The target was the beta-barrel protein YwiB from Paenibacillus.

Target sequence: MSNKKNVRIRITSVAGQESIIQEARGELYIREGKVYVLYQETSEEMGSTSTMVKAGPEELKITRKGQVGSEQTFVAGHSRTGWYRMPQGSLPMETRTRTYVRNLQDGIGVIDWSYDLYVGEEHAGLYILSLTIQEDVR

Starting minibinder sequence: MSREELSERLIEEMAEVVSSIMSVEDPELRRKGAAGVAAILAPRGGMSLRRIVRDLRALLEELREEARQ

Predicted structure:
């Protein structure tokens, strides 16, 4: 088991005219040049959703487990297939990543990425995201 | 109503609405509906099943209105 740090995270996402900010507490560890962040989100209506962010030098993978599951992979300049999982089945989709920048020191800092979301040939939206990771010293 | 009972009802409602969107007769509207579902489900922060169901219902109504025109 490698060293784990308690962290605070802040995610800012922009899609169209909508901007959403989320904050959470989680755990961070580093293995083989990749930064892993695990955090949970809880709502009164859904219970807990567990999210794993795996931030490599050139690839970002985000997996969510909960009532609606998902897996998305982001590689700048490339398309990757992902999915949403719902009780009635999975909805495959494609992320066409525009940018991915990792500015981290010992896992602390900022990850920025942007992508176009597609289902088949239909464009579902453009998303611009920033994940800030800070040490949680409380 | 317990939180678990509410969550189960919302999940069932989500499944029903998504199925209705995916069953729209016009293939072009059905493809647009699938993209809309993906956009609504895109993880951007805390998940609210009530918000997801609300947005899915609005999408379905929009598709049905377009189908009548």
């Amino acid at each position: 088991m490698s060293n784990k740090k308690n962290v605070r995270i802040r995610i800012t996402s922009v899609a169209g005219q909508e901007s959403i900010i989320q904050e959470a507490r989680g755990e961070l560890y580093i293995r083989e040049g990749k930064v892993y962040v695990l955090y949970q989100e809880t709502s009164e209506e859904m219970g807990s959703t567990s999210t794993m962010v795996k931030a490599g030098p050139e690839e970002l993978k985000i997996t969510r487990k909960g009532q609606v599951g998902s897996e998305q992979t982001f590689v700048a300049g490339h398309s990757r297939t992902g999915w949403y999982r719902m009780p009635q089945g999975s909805l495959p989709m494609e992320t066409r990543t525009r940018t991915y920048v990792r500015n981290l020191q010992d896992g602390i800092g900022v990850i920025d990425w942007s992508y176009d979301l597609y289902v088949g040939e239909e464009h579902a939206g453009l998303y611009i995201l920033s994940l800030t990771i800070q040490e949680d010293v409380r | 109503m317990s939180r678990e009972e509410l969550s189960e009802r919302l999940i069932e409602e989500m499944a029903e609405v998504v199925s209705s969107i995916m069953s729209v007769e016009d293939p072009e509207l059905r493809r647009k509906g699938a993209a809309g579902v993906a956009a609504i489900l895109a993880p951007r922060g805390g998940m609210s099943l009530r918000r997801i169901v609300r947005d899915l219902r609005a999408l379905l109504e929009e598709l049905r209105e377009e189908a009548r025109q």

All structures and outcomes here were computed, so each verdict reflects a prediction rather than an experiment.

The first mutant was Ala42Gly/Leu49Lys. The binder's Ala42, in helix 2, had rested on target Tyr127, and its Leu49, in helix 3, on target Met46. Predicted affinity was essentially unchanged, so the starting design remained the current lead. Gly42 only grazed target Arg64 and Tyr84, and Lys49 target Met46 and Gln67, suggesting that neither original contact was essential at this stage.

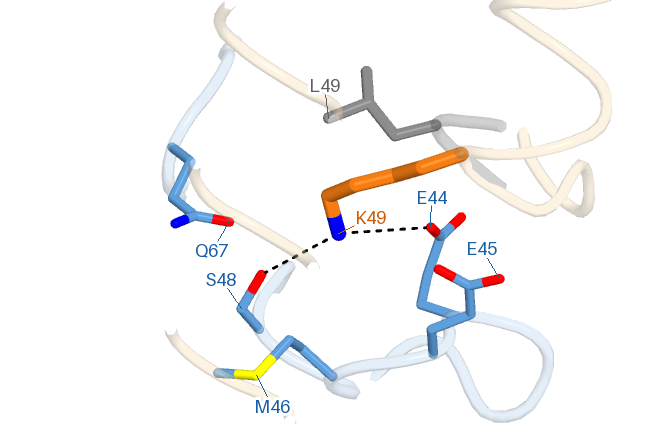
Leu49Lys, with the old side chain gray, the new one orange and target residues, including Glu45, Met46 and Gln67, blue. Dashes in these pictures mark polar contacts in a single prediction; some don't hold up in repeat predictions, and the text doesn't count them.

Ile11Thr/Ala38Gly changed a helix 1 isoleucine lying against target Gln67 and Pro87, and a helix 2 alanine brushing target Leu91, Leu117 and Val119. This mutant was predicted to bind more tightly and became the current lead. Both new residues made only light contact, but binder Arg3 and Glu4 gained hydrogen bonds to the target's Gly47 backbone and Ser48, respectively. Smaller side chains may have let the helices settle differently, though neither mutation could be credited alone.

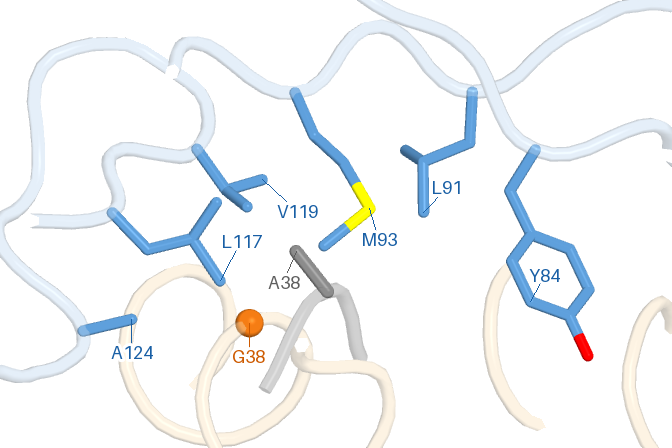
Ala38Gly beside target Leu91, Met93, Leu117 and Val119.

Next came Ser48Ala/Arg51Val. The binder's loop residue Ser48 had hydrogen-bonded to target Glu45, while Arg51 in helix 3 had skimmed target Ile20. The pair was expected to reduce affinity sharply and was discarded. Ala48 still met target Glu45, which Val51 just reached. Removing a hydroxyl partner for that glutamate, along with a positive charge near an acidic surface, probably contributed.

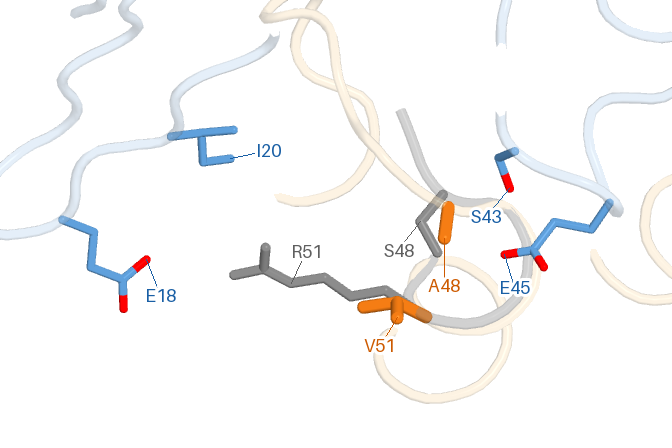
Ser48Ala/Arg51Val with target Glu18, Ile20 and Glu45.

In Val18Met/Ala42Leu, the helix 1 valine on target Met86 and the helix 2 alanine on target Tyr127 both grew. Much weaker binding was predicted, and the current lead stood. Met18 kept the valine's partner, whereas Leu42 lay against target Gln72 and Leu117. The hydrogen bonds recently gained by binder Arg3 and Glu4 disappeared, hinting that the added bulk changed how the binder sat.

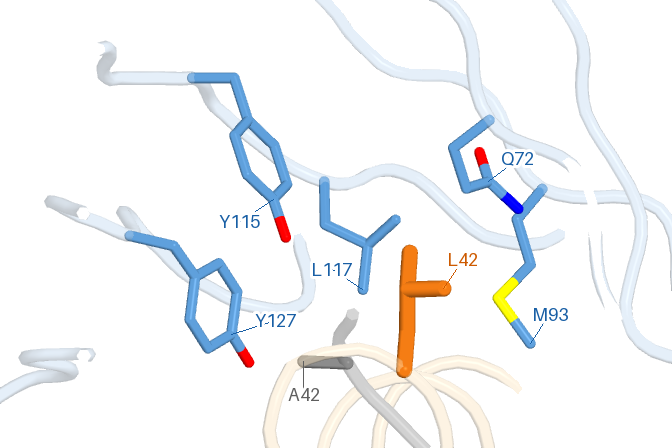
Ala42Leu among target Gln72, Leu117 and Tyr127.

Pro43Leu/Met47Val altered the end of helix 2 and the following loop. Binder Pro43 had contacted target Gln72, Tyr115 and Leu117, with a backbone hydrogen bond to Tyr115, and binder Met47 had touched target Met46, Arg64, Val68 and Tyr84. Together the mutations were expected to enhance affinity, and both were carried forward. Leu43 and Val47 now converged on target Ile20, with Leu43 also reaching target Glu18. Two aliphatic side chains around an isoleucine plausibly formed a hydrophobic cluster worth more than the contacts surrendered.

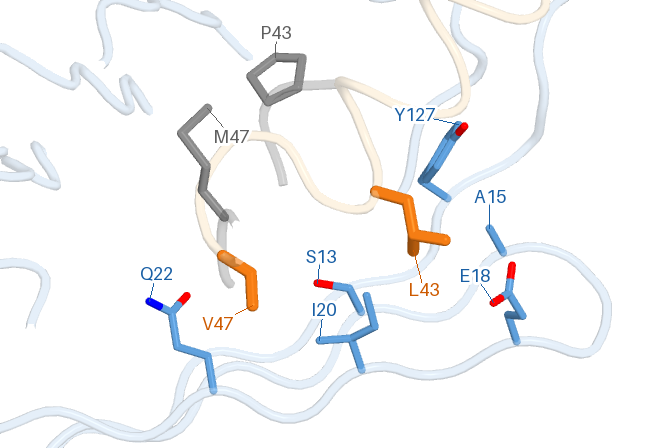
Pro43Leu/Met47Val near target Glu18, Ile20 and Gln22, with the old binder laid onto the new pose.

Glu12Arg/Arg44Tyr followed. Glu12 in helix 1 had no lasting target contact, while Arg44 in helix 2 had formed a salt bridge with target Glu18 and leaned on target Ile20. Predicted to bind more tightly, this mutant took over as the current lead. Tyr44 hydrogen-bonded to Glu18 and stayed on Ile20, and new hydrogen bonds joined binder Ser19 to target Gln88 and the binder's Gly46 backbone to target Gln22. A ring bearing a hydroxyl may suit this partly greasy, partly polar patch, although Arg12, still without a partner, could have helped through its charge.

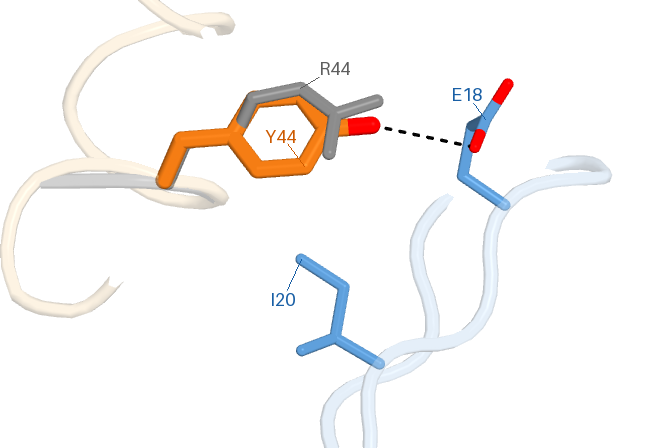
Arg44Tyr with target Glu18 and Ile20.

Both sites in Ser7Ala/Met22Asp lay in helix 1, where Ser7 had hydrogen-bonded to target Gln67 and Met22 had grazed target Leu91. No appreciable change in affinity was expected, and neither mutation was kept. Ala7 stayed against Gln67 without the hydrogen bond, and Asp22 made no stable contact. The serine hydroxyl therefore seemed dispensable.

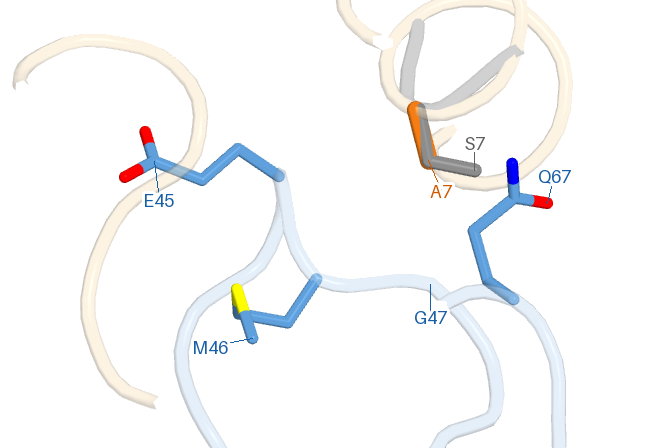
Ser7Ala near target Glu45, Met46 and Gln67.

Thr11Asn/Gly46Glu replaced the helix 1 threonine, by now hydrogen-bonded to target Gln67 and touching Pro87, and the loop glycine whose backbone bonded to target Gln22. The mutant was predicted to bind far more weakly and was dropped. Glu46 formed a salt bridge with target Arg64, but both original hydrogen bonds vanished, as did others to target Gln88 and Glu18, and Asn11 made only faint contact. One new ion pair apparently could not repay a disturbed network.

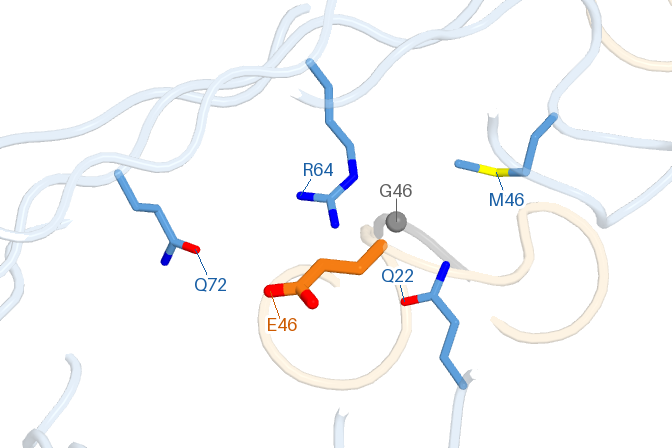
Gly46Glu with target Gln22, Met46, Arg64 and Gln72.

Before Ala15Met/Ala34Val, Ala15 in helix 1 had sat on target Pro87 with a backbone hydrogen bond to target Gln88, and Ala34 in helix 2 had just reached target Val119. These mutations were expected to reduce affinity and were left behind. Met15 covered target Met86 and Pro87, while Val34 remained peripheral. Binder positions 15 and 19 both lost their hydrogen bonds to Gln88, perhaps because extra bulk displaced that target loop.

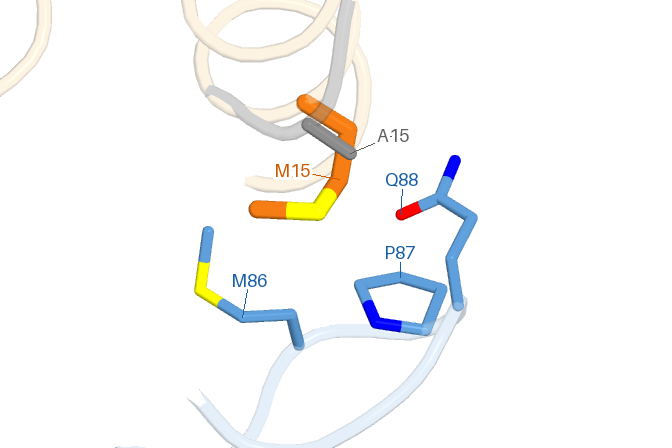
Ala15Met beside target Met86, Pro87 and Gln88.

Met22Asp/Asp55Glu revisited the helix 1 methionine near target Leu91 and lengthened a helix 3 aspartate that had no regular target partner. Predicted binding stayed about level, leaving the current lead in place. Neither new residue engaged the target, as might be expected of positions outside the main interface. A salt bridge appeared between binder Arg51 and target Glu18 without evident benefit.

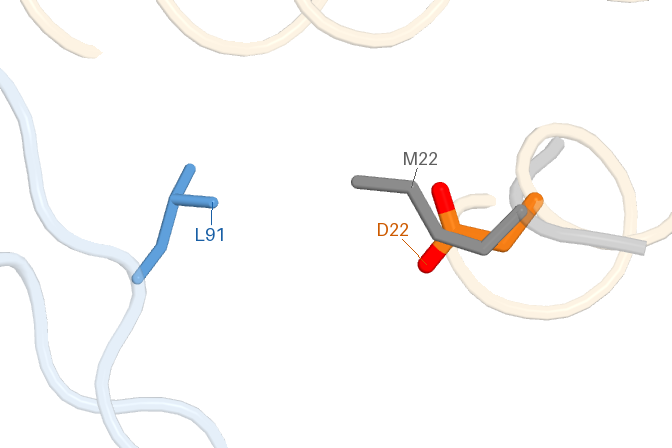
Met22Asp and target Leu91.

Met22Val/Ala35Lys changed the same methionine together with a helix 2 alanine resting on target Glu122 and Ala124. The mutant was predicted to bind about as tightly as the current lead and was not adopted. Val22 had no persistent contact, while Lys35 kept both of the alanine's partners and added a salt bridge to Glu122. Exposed ion pairs often yield little because water competes for both charges, which may have applied here.

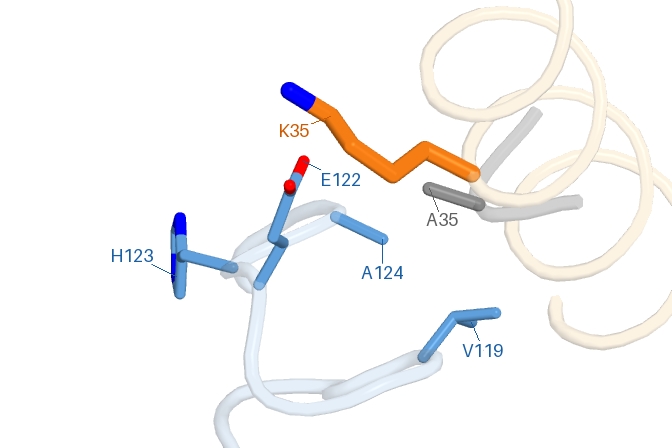
Ala35Lys facing target Glu122, His123 and Ala124.

Ala39Arg/Leu43Ser involved two helix 2 residues. Ala39 had touched target Ala124 and bonded through its backbone to target Tyr127, and Leu43 had lain across target Glu18 and Ile20. The prediction was weaker binding, so the current lead was retained. Arg39 preserved the alanine's interactions, but Ser43 exchanged the leucine's packing for a hydrogen bond to Tyr127. Lost hydrophobic cover on Ile20 was a likely cause, though the binder's hydrogen bonds to target Gln67 also went.

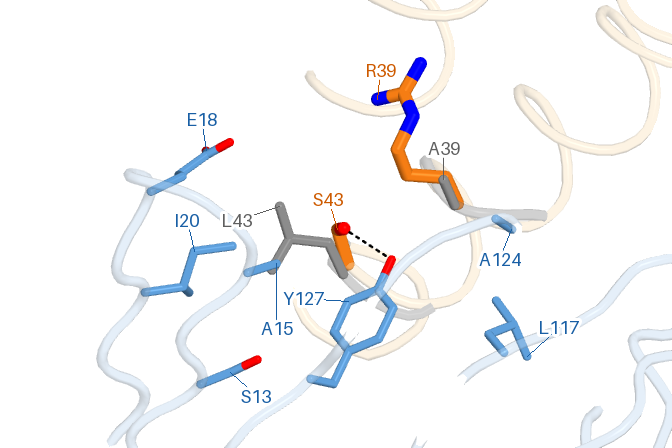
Ala39Arg/Leu43Ser with target Glu18, Ile20, Ala124 and Tyr127.

In Leu10His/Lys32Leu, the original helix 1 leucine had brushed target Glu45, and the helix 2 lysine had made no consistent contact. The pair was expected to reduce affinity and was set aside. His10 and Leu32 only skimmed target Glu45 and Glu122, respectively, so the local contacts offered little explanation. Elsewhere, hydrogen bonds from binder Ser19, Tyr44 and the Leu49 backbone were lost.

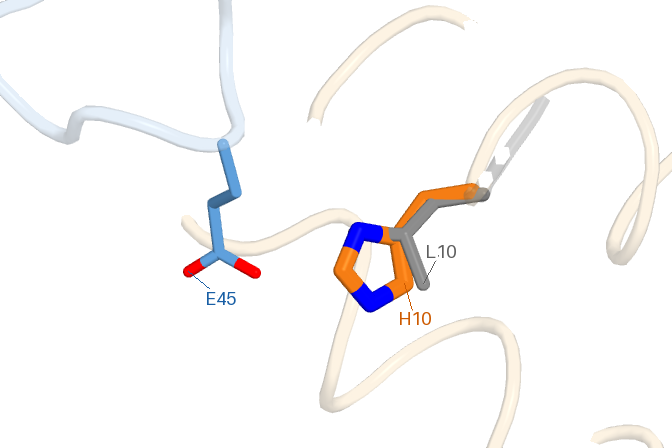
Leu10His next to target Glu45.

Glu8Phe/Leu49Asp came next. Glu8 in helix 1 had lightly touched target Gln67, while Leu49 in helix 3 had nestled against target Met46 and Val68, its backbone bonded to target Glu45. Predicted affinity fell steeply, and the mutant went no further. Phe8 found no stable partner, and Asp49 kept only slight contact with Glu45. Since lysine at position 49 had been tolerated in an earlier background, repulsion from that glutamate may have mattered beyond the lost packing.

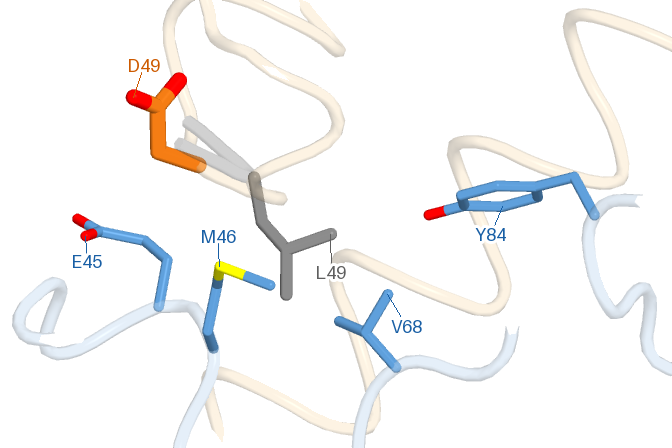
Leu49Asp among target Glu45, Met46, Val68 and Tyr84.

Ala35Leu/Leu41Asp replaced the helix 2 residues that met target Glu122 and Ala124 in the first case and target Tyr84 in the second. It was predicted to bind much more weakly and was rejected. The binder could not be placed reliably, so no new contacts could be read. Position 35 had already accepted a long lysine, making a charge against the Tyr84 ring the likelier, though unproven, problem.

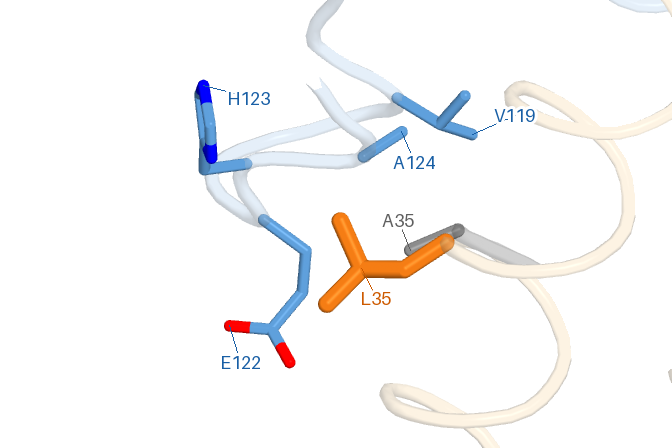
Ala35Leu near target Glu122 and Ala124, with the mutant laid onto the earlier design's pose.

Gly38Met/Tyr44Asn also lay within helix 2. Gly38 had sat close to target Leu91, Met93, Leu117 and Val119, and Tyr44 had engaged target Glu18 and Ile20. A large reduction in affinity was expected, and the current lead held. Met38 pressed against Leu91, Met93 and Val119, but Asn44 lost the Glu18 hydrogen bond and scarcely reached Ile20. Asparagine was probably too short to replace the ring, and methionine may have crowded a close approach.

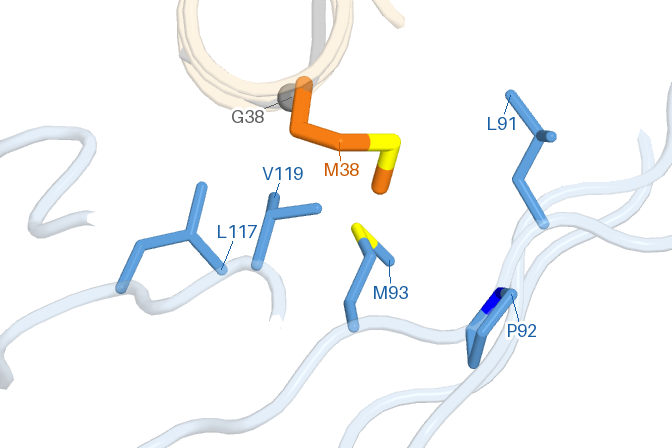
Gly38Met with target Leu91, Met93, Leu117 and Val119.

Ser7Leu/Tyr44Leu put leucines in place of the helix 1 serine bonded to target Gln67 and the helix 2 tyrosine on target Glu18 and Ile20. This mutant was predicted to bind far more weakly and was not retained. The binder shifted, with Leu7 on target Met46 and Gln67, Leu44 on target Leu129, and binder Arg3 and Leu6 losing contacts. Either added bulk at position 7 or the loss of a long, polar-tipped side chain at 44 could have been responsible.

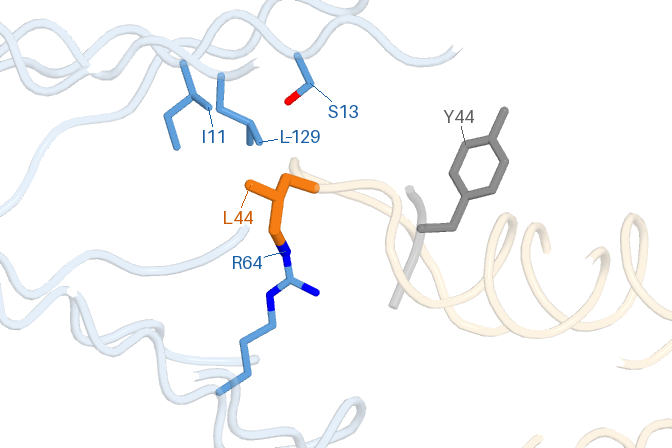
Tyr44Leu near target Ile11, Ser13, Arg64 and Leu129, with the old binder laid onto the new pose.

Arg3Glu/Glu8Gln altered charges early in helix 1. Arg3 had hydrogen-bonded to the backbone of target Ser43 and Gly47 and lain against target Glu44, while Glu8 had grazed target Gln67. Little difference in affinity was predicted, and the current lead was kept. Glu3 remained against Glu44 despite their like charges, Gln8 stayed marginal, and binder Tyr44 lost its hydrogen bond to target Glu18. The missing bonds may have been worth little, or removing the charge at position 8 may have compensated.

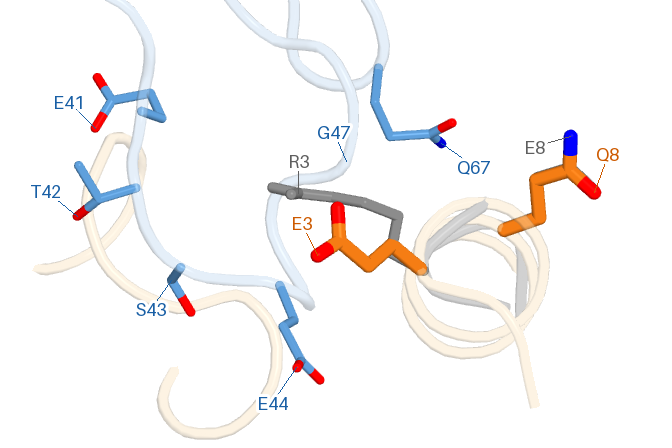
Arg3Glu/Glu8Gln with target Ser43, Glu44, Gly47 and Gln67.

The best design overall carried Ile11Thr/Glu12Arg/Ala38Gly/Pro43Leu/Arg44Tyr/Met47Val. It was predicted to bind far more tightly than the starting minibinder, through a confidently modelled interface.

Final sequence: MSREELSERLTREMAEVVSSIMSVEDPELRRKGAAGVGAILALYGGVSLRRIVRDLRALLEELREEARQ

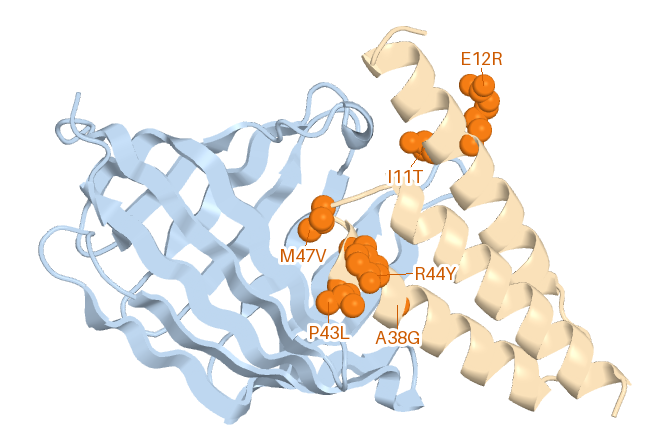
The final complex, with the target pale blue, the binder pale orange and side chains that differ from the start as orange spheres.

Taken together, the predictions favored a binder that covered target Ile20 with aliphatic side chains at positions 43 and 47 and a tyrosine at 44, within reach of target Glu18. Further nonpolar contact came from binder Met14, Val18 and Leu41 on the target's Tyr84 and Met86 patch, and from binder Leu49 on target Met46 and Val68. The favored polar partners were binder Ser48 and Arg50 for target Glu45, Thr11 for target Gln67, and Ser19 for target Gln88. Small residues appeared preferable at binder positions 7, 15, 38, 42 and 46, whereas 3, 22 and 35 tolerated some change.

Because mutations came in pairs, these preferences remained inferences. The predictions argued against acidic residues at binder positions 41 and 49, short polar replacements at 43 and 44, and extra bulk where the helices approached the target closely. They favored preserving a close fit and its hydrogen-bond network over adding isolated salt bridges.